Mutations in a nanobody against a GIY-YIG nuclease family protein

The target is a GIY-YIG nuclease family protein from Alkalimarinus, and the binder is a nanobody of 124 residues.

Target: MSESSSSSWWVYLILTESELIYTGIAKDTERRFQEHLATYEGRGTKGAKFFRGHKPLNIIYQEAAQNRSEATRRELMIKKLPRDKKWALANMAEPDSTDVITKAQ

Starting nanobody: QVQLQESGGGLVQAGGSLKLSCTASGLDPSIVRLGWFRQIARKKREFVASILLDYDLTNYLDSVKGRFIISRDDAKNTLYLQMNSLKPEDTAVYYCAAVRQRRVGGELVFYNYWGQGTQVTVSS

Computed backbone of the complex, before any changes:
Amino acid sequence: MSESSSSSWWVYLILTESELIYTGIAKDTERRFQEHLATYEGRGTKGAKFFRGHKPLNIIYQEAAQNRSEATRRELMIKKLPRDKKWALANMAEPDSTDVITKAQ
Amino acid sequence: QVQLQESGGGLVQAGGSLKLSCTASGLDPSIVRLGWFRQIARKKREFVASILLDYDLTNYLDSVKGRFIISRDDAKNTLYLQMNSLKPEDTAVYYCAAVRQRRVGGELVFYNYWGQGTQVTVSS
């Protein structure tokens, strides 16, 4: 018996080993990530065709949407961003403390 | 040099509205995002809303979606947060934020700039 799924839809970004960023939607982003990974590894066909040639590493961003229609609209907007701007989206301003300039290296 | 100053906070009854403003100086094309965060006493700042500049792409914390509206006025270098249907749990210090993106040595580096904050108190 499956556990109840979330009613929320999510838009997510996945970083690949080839340094590409994949944009998708799902109700359960961790399950969807595993489907993509399985597709890359040749263990299933449920993941996106893109992952047949690109190894997914991790989800770098996700945002909730109220329903599938909103998630699809958001997905299309985000997918069109240049790679650097997808990184800008993924880098929410999350300080370790107040008033700290965050620098990734 | 980026400088941010918030205003418009105050005391409001539950169900009421406030509009926060943030005046900005020192913005240049390397600033990629403007946004709002809030902090309940002694807790981590939490994301509230942002705009990805040049694309006008907005994002919201789930609990404020539909109640808060982020906007900007480029002529005044001012960022706004319209807060409607306010709840006691929205009580916090609200901070304006700007995010700079640069490429250093082949890697993207992000710098965060913060205002001083403005108190919003929602009474039941």
């Amino acid at each position: 018996m499956s556990e109840s799924s979330s009613s929320s839809w999510w838009v997510y970004l996945i970083l690949t080993e080839s340094e590409l960023i994949y944009t998708g939607i799902a109700k359960d982003t961790e399950r969807r990530f595993q489907e993509h990974l399985a597709t890359y590894e040749g263990r299933g066909t449920k993941g996106a065709k893109f992952f047949r040639g690109h190894k997914p590493l991790n989800i770098i961003y996700q945002e909730a949407a109220q329903n599938r229609s909103e998630a699809t609209r958001r997905e299309l907007m985000i997918k069109k961003l240049p790679r650097d701007k997808k990184w800008a989206l993924a880098n929410m301003a999350e300080p370790d403390s107040t008033d700290v300039i965050t620098k990734a290296q | 040099q980026v400088q941010l100053q918030e205003s418009g906070g105050g005391l409001v009854q539950a169900g009421g509205s406030l509009k926060l403003s943030c005046t900005a100086s020192g913005l240049d094309p390397s600033i990629v995002r403007l946004g709002w965060f809030r902090q309940i006493a002694r807790k981590k700042r939490e994301f509230v809303a942002s705009i990805l500049l040049d694309y006008d792409l907005t994002n919201y914390l789930d609990s404020v979606k539909g109640r808060f509206i982020i906007s900007r006025d480029d002529a005044k270098n001012t960022l706004y947060l319209q807060m409607n249907s306010l709840k006691p749990e929205d009580t916090a210090v609200y901070y304006c934020a700007a995010v700079r993106q640069r490429r250093v040595g082949g890697e993207l580096v992000f710098y965060n700039y913060w205002g001083q904050g403005t108190q919003v108190t929602v009474s039941s």

Residues are numbered sequentially along each chain, so the nanobody numbers follow no antibody scheme. GIY-YIG nucleases are a family of DNA-cutting enzymes. Every structure and every effect on binding described here was computed by a prediction model; none was measured in a laboratory.

The site centers on a target helix that offers Trp87, Ala88, Leu89, Asn91 and Met92, with Asp84 and Lys85 at its start. Leu81 and Pro82 lie in a loop on one side and Pro95 in a loop on the other, while Tyr61, Glu63 and Ala64 form a strand edge. The surface is thus largely greasy, with charges around it. In the starting model, the nanobody's CDR2 covered Leu81, Pro82 and Lys85 with Leu52 and Tyr55, and Asn59 hydrogen-bonded to Tyr61 and Glu63. From CDR3, Leu108 and Phe110 packed against Trp87. Each trial below was compared with the best design so far, called the reference.

The first trial combined R33M in CDR1 with V109I in CDR3, and the pair was superior by the score, so it became the reference. Arg33 had packed on Leu89 and Met92 while its side chain hydrogen-bonded to the backbone of Ala88 and Leu89. Met33 gave up those hydrogen bonds but kept the packing. Residue 109 had no steady contact before and only grazed Val100 and Ile101 after. An uncharged, flexible side chain probably suits this greasy patch better than arginine, although the two mutations were not separated.

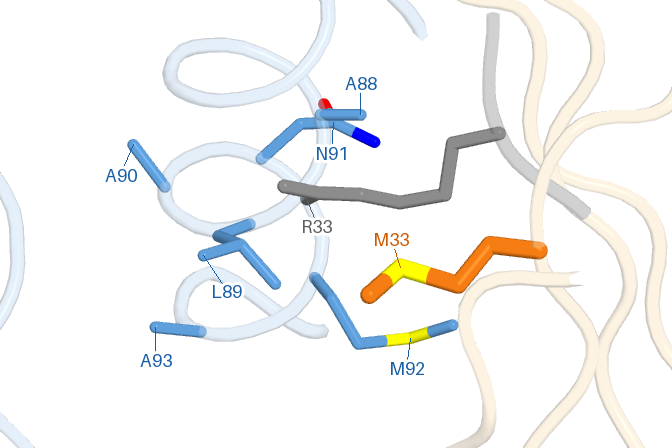
R33M, with the target's Ala88, Leu89 and Met92 among the residues drawn; the old side chain is gray, the new one orange and the target's residues blue. Dashes in these pictures mark polar contacts in a single prediction; only those that persist from model to model count as bonds in the text.

The second trial made one mutation in CDR3, N112L, and the prediction put it level with the reference, which stayed in place. Asn112 had hydrogen-bonded to Asn91 and to the backbone of Ser97, and its own backbone had paired with that of Thr98. Leu112 had none of these bonds and only brushed Met92, Val100 and Ile101. The contacts alone would have suggested a loss, so they do not explain the tie.

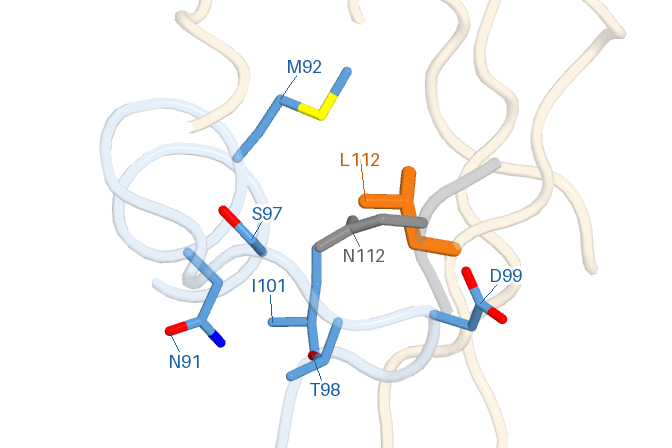
N112L, with the target's Asn91, Met92, Ser97 and Thr98 among the residues drawn.

The third trial paired L52V in CDR2 with V99N in CDR3. It fell far behind in the prediction and was dropped. In the reference, Leu52 packed on Leu81 and Lys85, and Val99 packed on Met92. The model found no reliable placement for the variant, so there were no new contacts to compare. Asparagine is a polar replacement for a residue that faced Met92, which may have hurt, but the shorter valine at 52 may equally have been at fault.

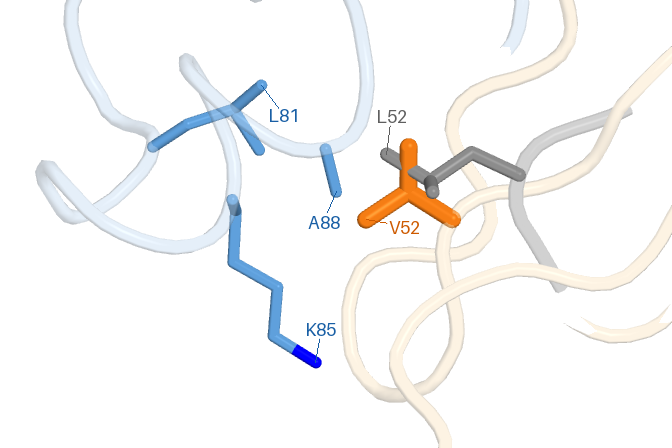
L52V, with the target's Leu81, Lys85 and Ala88 drawn.

The fourth trial was R103Y in CDR3, and it came out ahead in the prediction, becoming the new reference. Arg103 had only grazed Asp84 and Ala104 of the target, and Tyr103 grazed Asp84 alone. With so little contact on either side of the change, the model gives no clear reason for the gain.

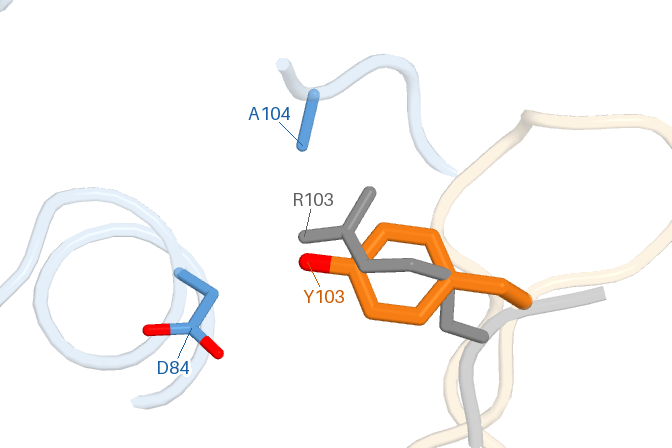
R103Y, with the target's Asp84 and Ala104 drawn.

The fifth trial made four mutations in CDR3: V99L/Y111T/N112L/Y113H. The set outperformed the reference in silico and replaced it. Leu99 packed on Ala88 as well as Met92, where Val99 had reached only Met92. Leu112 packed on Pro95, whereas Asn112 had hydrogen-bonded to Asn91. Positions 111 and 113 had no steady contact before or after. Elsewhere, Asn59 gained packing on Glu63 and Phe47 lost its packing on Met92. The larger greasy surface from the two leucines is a likely contributor, but the trial did not isolate any one mutation.

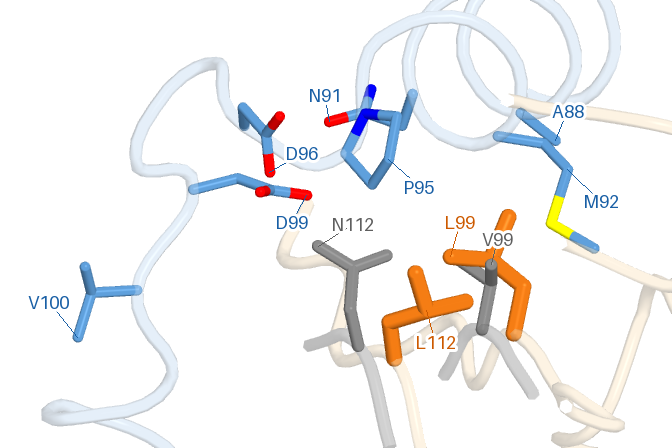
N112L and V99L, with the target's Ala88, Asn91, Met92 and Pro95 among the residues drawn.

The sixth trial combined T58Q in CDR2 with Y103F/L108I/T111A in CDR3, and was expected to be a much weaker binder, so the reference stood. The whole nanobody shifted on the target. Leu108 had packed on Asp84 and Trp87, while Ile108 only skimmed Arg83. Phe103 lost even the faint touch on Asp84, and residue 111 stayed out of contact. Gln58 kept the hydrogen bond to Arg74, which comes from the nanobody's backbone. The weaker hold on Trp87 may have mattered, but a shifted pose blurs any single cause.

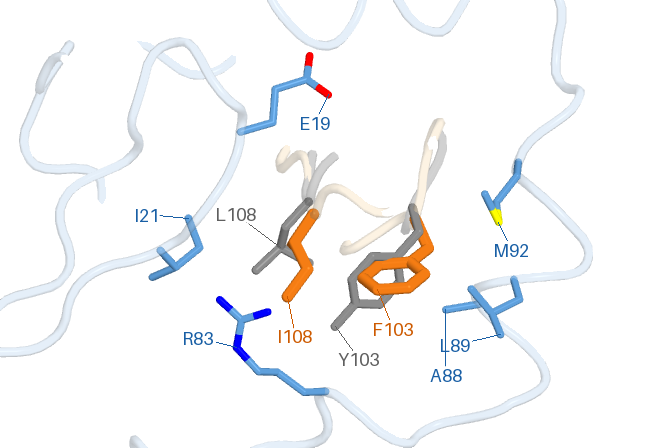
L108I and Y103F, with the old binder laid onto the new pose and the target's Arg83, Ala88, Leu89 and Met92 among the residues drawn.

The seventh trial spread G35Y/N59R/R102Y/T111N over all three CDRs. It came out behind in the prediction and was not kept. Arg59 still hydrogen-bonded to Tyr61 and packed on Tyr61 and Leu89, but the packing on Glu63 was gone. Tyr35 grazed Ala88 where Gly35 had grazed Met92, Tyr102 made no steady contact, and Asn111 only brushed the loop from Thr98 to Val100. Arg45 gained packing on Pro95, yet Met33 no longer packed on Leu89 or Met92, nor Ser50 on Met92. A bulky tyrosine in place of glycine may have disturbed that neighborhood.

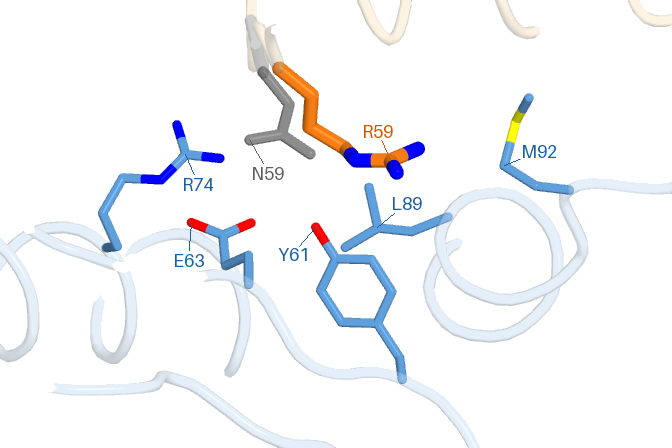
N59R, with the target's Tyr61, Glu63, Arg74 and Leu89 among the residues drawn.

The eighth trial joined M33Y, N59W, R102W and F110S, and it was inferior by a wide margin, leaving the reference unchanged. Phe110 had packed on Trp87, Ala88 and Asn91; Ser110 kept only a hydrogen bond to Asn91. Tyr33 held the same packing as Met33, and Trp59 hydrogen-bonded to Tyr61 and Glu63 and packed on Leu89. Trp102 touched nothing steadily. Gln101 now bonded to the backbone of Asp84 instead of its side chain, and Ser50 and Asp62 lost their packing on Met92 and Ala64. Losing the aromatic ring at 110 is a plausible part of the drop, though not a proven one.

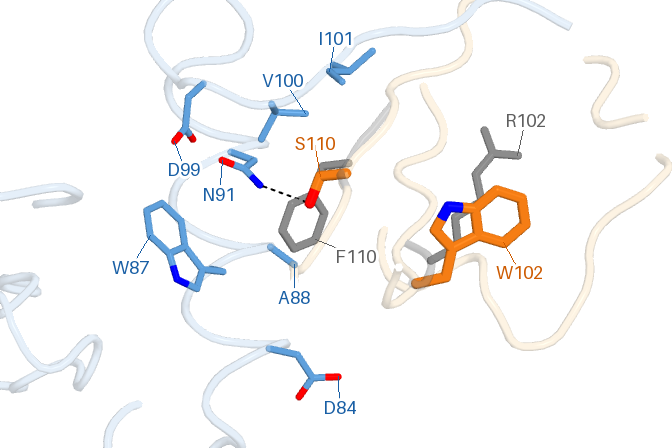
F110S and R102W, with the target's Asp84, Trp87, Ala88 and Asn91 among the residues drawn.

The ninth trial was G35F/Y55F/A97N/L108F, and it was also predicted to bind far more weakly than the reference, which remained. Tyr55 had packed on Leu81, Pro82 and Lys85, and Leu108 on Asp84 and Trp87, while Gly35 and Ala97 had merely grazed Met92. The model did not settle on a trustworthy pose for the variant, so the contacts cannot show which mutation did the damage.

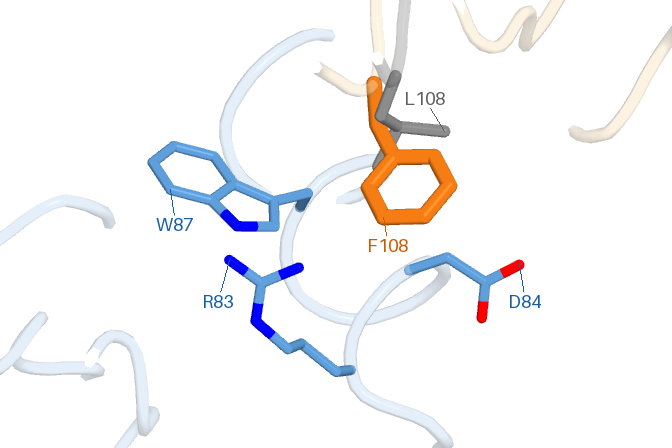
L108F, with the variant laid onto the earlier design's pose and the target's Arg83, Asp84 and Trp87 drawn.

The tenth trial tested L34N in CDR1 with A97G/Q101R/I109L in CDR3. It underperformed in silico, and the reference was retained. Gln101 had hydrogen-bonded to Asp84 and packed on it; Arg101 formed a salt bridge with Asp84 but also sat close to Lys85, another positive charge. Residue 34 grazed Met92 as before, Gly97 lost its faint contact there, and Leu109 just touched Val100. Leu112 gained packing on Met92, while Asp62 lost Ala64. Repulsion from Lys85 may have offset the new salt bridge.

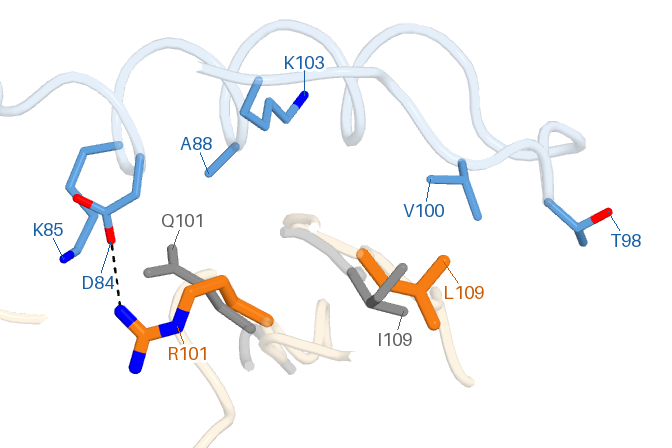
Q101R and I109L, with the target's Asp84, Lys85, Val100 and Lys103 among the residues drawn.

The eleventh trial was a single mutation in CDR2, L52Q, and the prediction placed it far behind the reference, so it was set aside. Leu52 had packed on Leu81 and on Lys85. With Gln52 the model offered no dependable pose. The likely reason is that a polar side chain is a poor partner for Leu81.

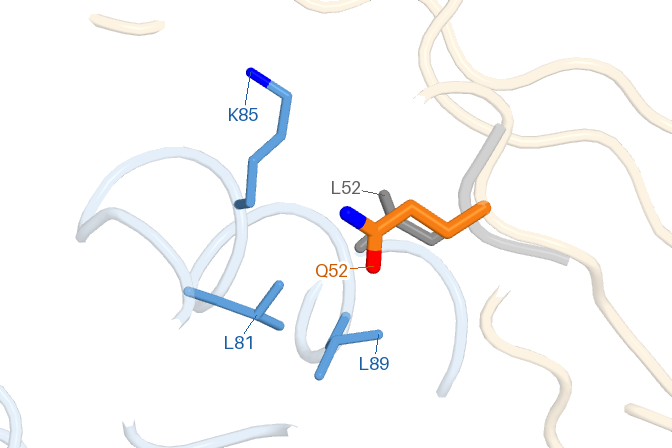
L52Q, with the variant laid onto the earlier design's pose and the target's Leu81, Lys85 and Leu89 drawn.

The twelfth trial was N59Y, again in CDR2, and this mutation alone was expected to make a weaker binder; the reference held. Asn59 had hydrogen-bonded to Tyr61 and packed on Glu63. Tyr59 kept the packing but not the hydrogen bond. The added bulk probably suits this strand edge less well than the compact asparagine.

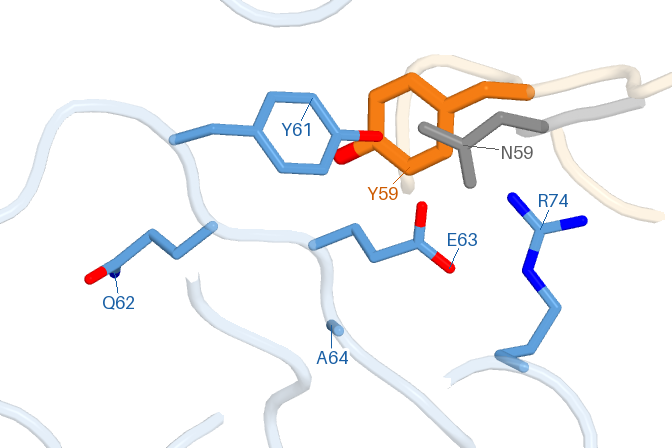
N59Y, with the target's Tyr61, Glu63, Ala64 and Arg74 among the residues drawn.

The thirteenth trial paired N59S with F110Y, and the result was no real change by the score, so the reference was kept. Ser59 hydrogen-bonded to Arg74 instead of Tyr61 and no longer packed on Glu63. Tyr110 kept all the packing of Phe110 on Trp87, Ala88 and Asn91, and its side chain added a hydrogen bond to the backbone of Asp84. Leu108, however, lost its packing on Trp87. These gains and losses may simply have balanced.

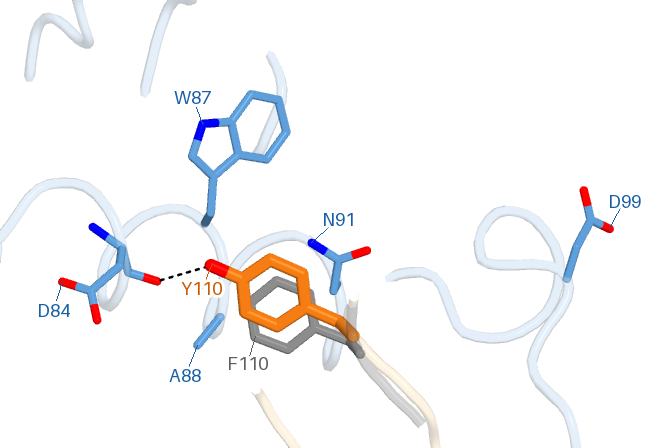
F110Y, with the target's Asp84, Trp87, Ala88 and Asn91 among the residues drawn.

The fourteenth trial was T111E in CDR3, which scored about the same as the reference and was not carried forward. Thr111 had made no steady contact, and Glu111 did no more than graze Ile101. A side chain that hardly meets the target would be expected to change little.

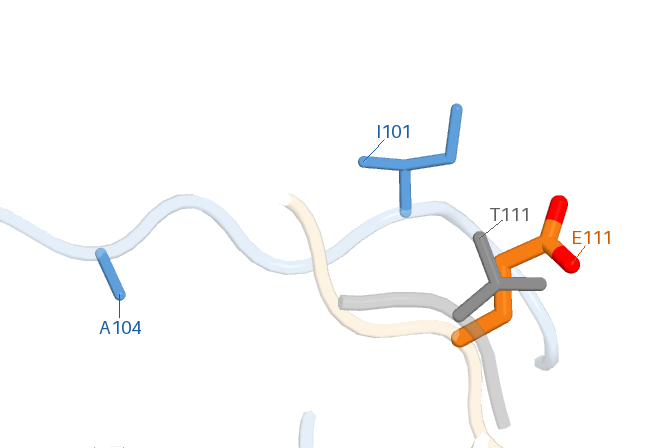
T111E, with the target's Ile101 and Ala104 drawn.

The fifteenth trial was L112N, which returned this CDR3 position to asparagine, and it came out behind in the prediction, leaving the reference in place. Leu112 had packed on Pro95, but Asn112 only skimmed Met92 and Pro95, and Ser50 lost its packing on Met92. Polar asparagine is probably a poorer match for the greasy Pro95 than leucine.

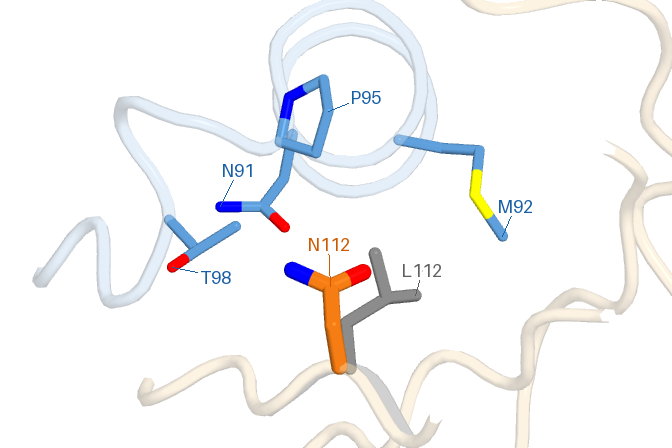
L112N, with the target's Asn91, Met92, Pro95 and Thr98 drawn.

The sixteenth trial combined S50I in CDR2 with Q101H/R102K/L112W in CDR3, and it was far inferior to the reference by the score. Trp112 packed on Met92 and Pro95 and hydrogen-bonded to Asn91, and Ile50 still packed on Met92. Phe47 and Asn59 also gained contacts, with Met92 and Glu63. Against this, His101 packed on Asp84 without the hydrogen bond that Gln101 had made, Leu99 lost Met92, and Lys102 made no steady contact. These contacts do not account for so large a drop.

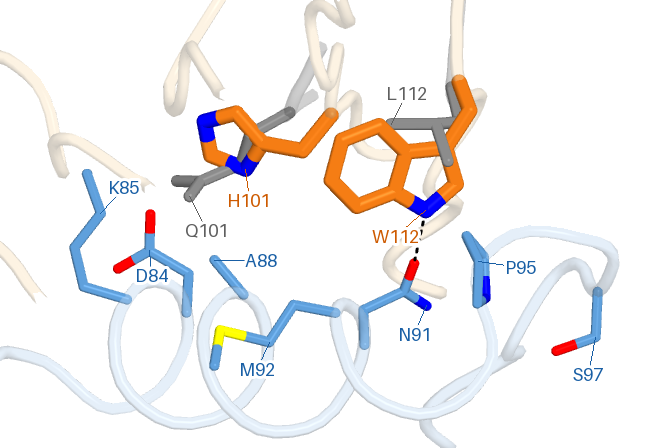
L112W and Q101H, with the target's Asp84, Asn91, Met92 and Pro95 among the residues drawn.

The best design overall was therefore the one from the fifth trial. It carries R33M, V99L, R103Y, V109I, Y111T, N112L and Y113H, and is predicted to bind far better than the starting nanobody.

Final nanobody: QVQLQESGGGLVQAGGSLKLSCTASGLDPSIVMLGWFRQIARKKREFVASILLDYDLTNYLDSVKGRFIISRDDAKNTLYLQMNSLKPEDTAVYYCAALRQRYVGGELIFTLHWGQGTQVTVSS

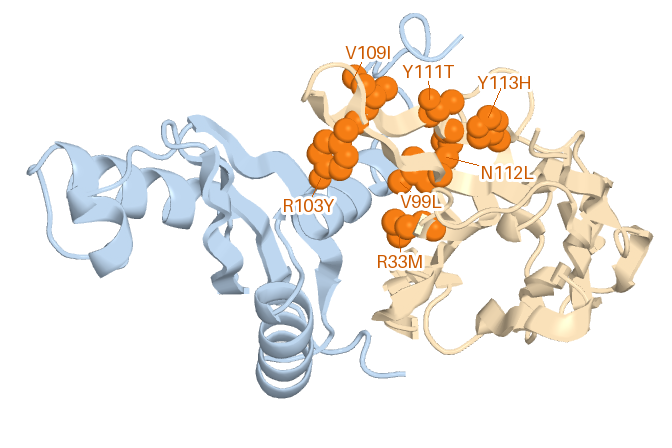
The whole final complex, with the target in pale blue, the binder in pale orange and the side chains that differ from the start as orange spheres.

The predictions favor a binder that lays greasy side chains along the target's helix and keeps a few compact polar groups at the edges. The clearest position is 52, where leucine faces Leu81 and Lys85: glutamine alone was far worse, and valine failed in company with another mutation. At 112, leucine is favored when it can pack on Pro95, as it did in the best design; in the earlier background it was no better than asparagine. Position 59 suits a small polar residue near Tyr61 and Glu63. Tyrosine there was worse by itself, arginine and tryptophan appeared only in losing combinations, and serine was tolerated alongside F110Y.

Other lessons are less certain because mutations came together. Methionine at 33 and leucine at 99 fit the greasy surface of Ala88, Leu89 and Met92. Position 110 seems to want an aromatic ring against Trp87, since tyrosine was tolerated and serine sat in a much weaker variant. Leucine at 108 and glutamine at 101, both by Asp84, are best kept, as every variant that replaced them did worse. Tyrosine is favored over arginine at 103, for reasons the contacts do not show, while position 111 barely meets the target and matters little by itself. What to avoid, then, is polar residues facing Leu81 or Pro95, bulk at 59 and, more tentatively, large aromatics at 35 and extra positive charge near Lys85.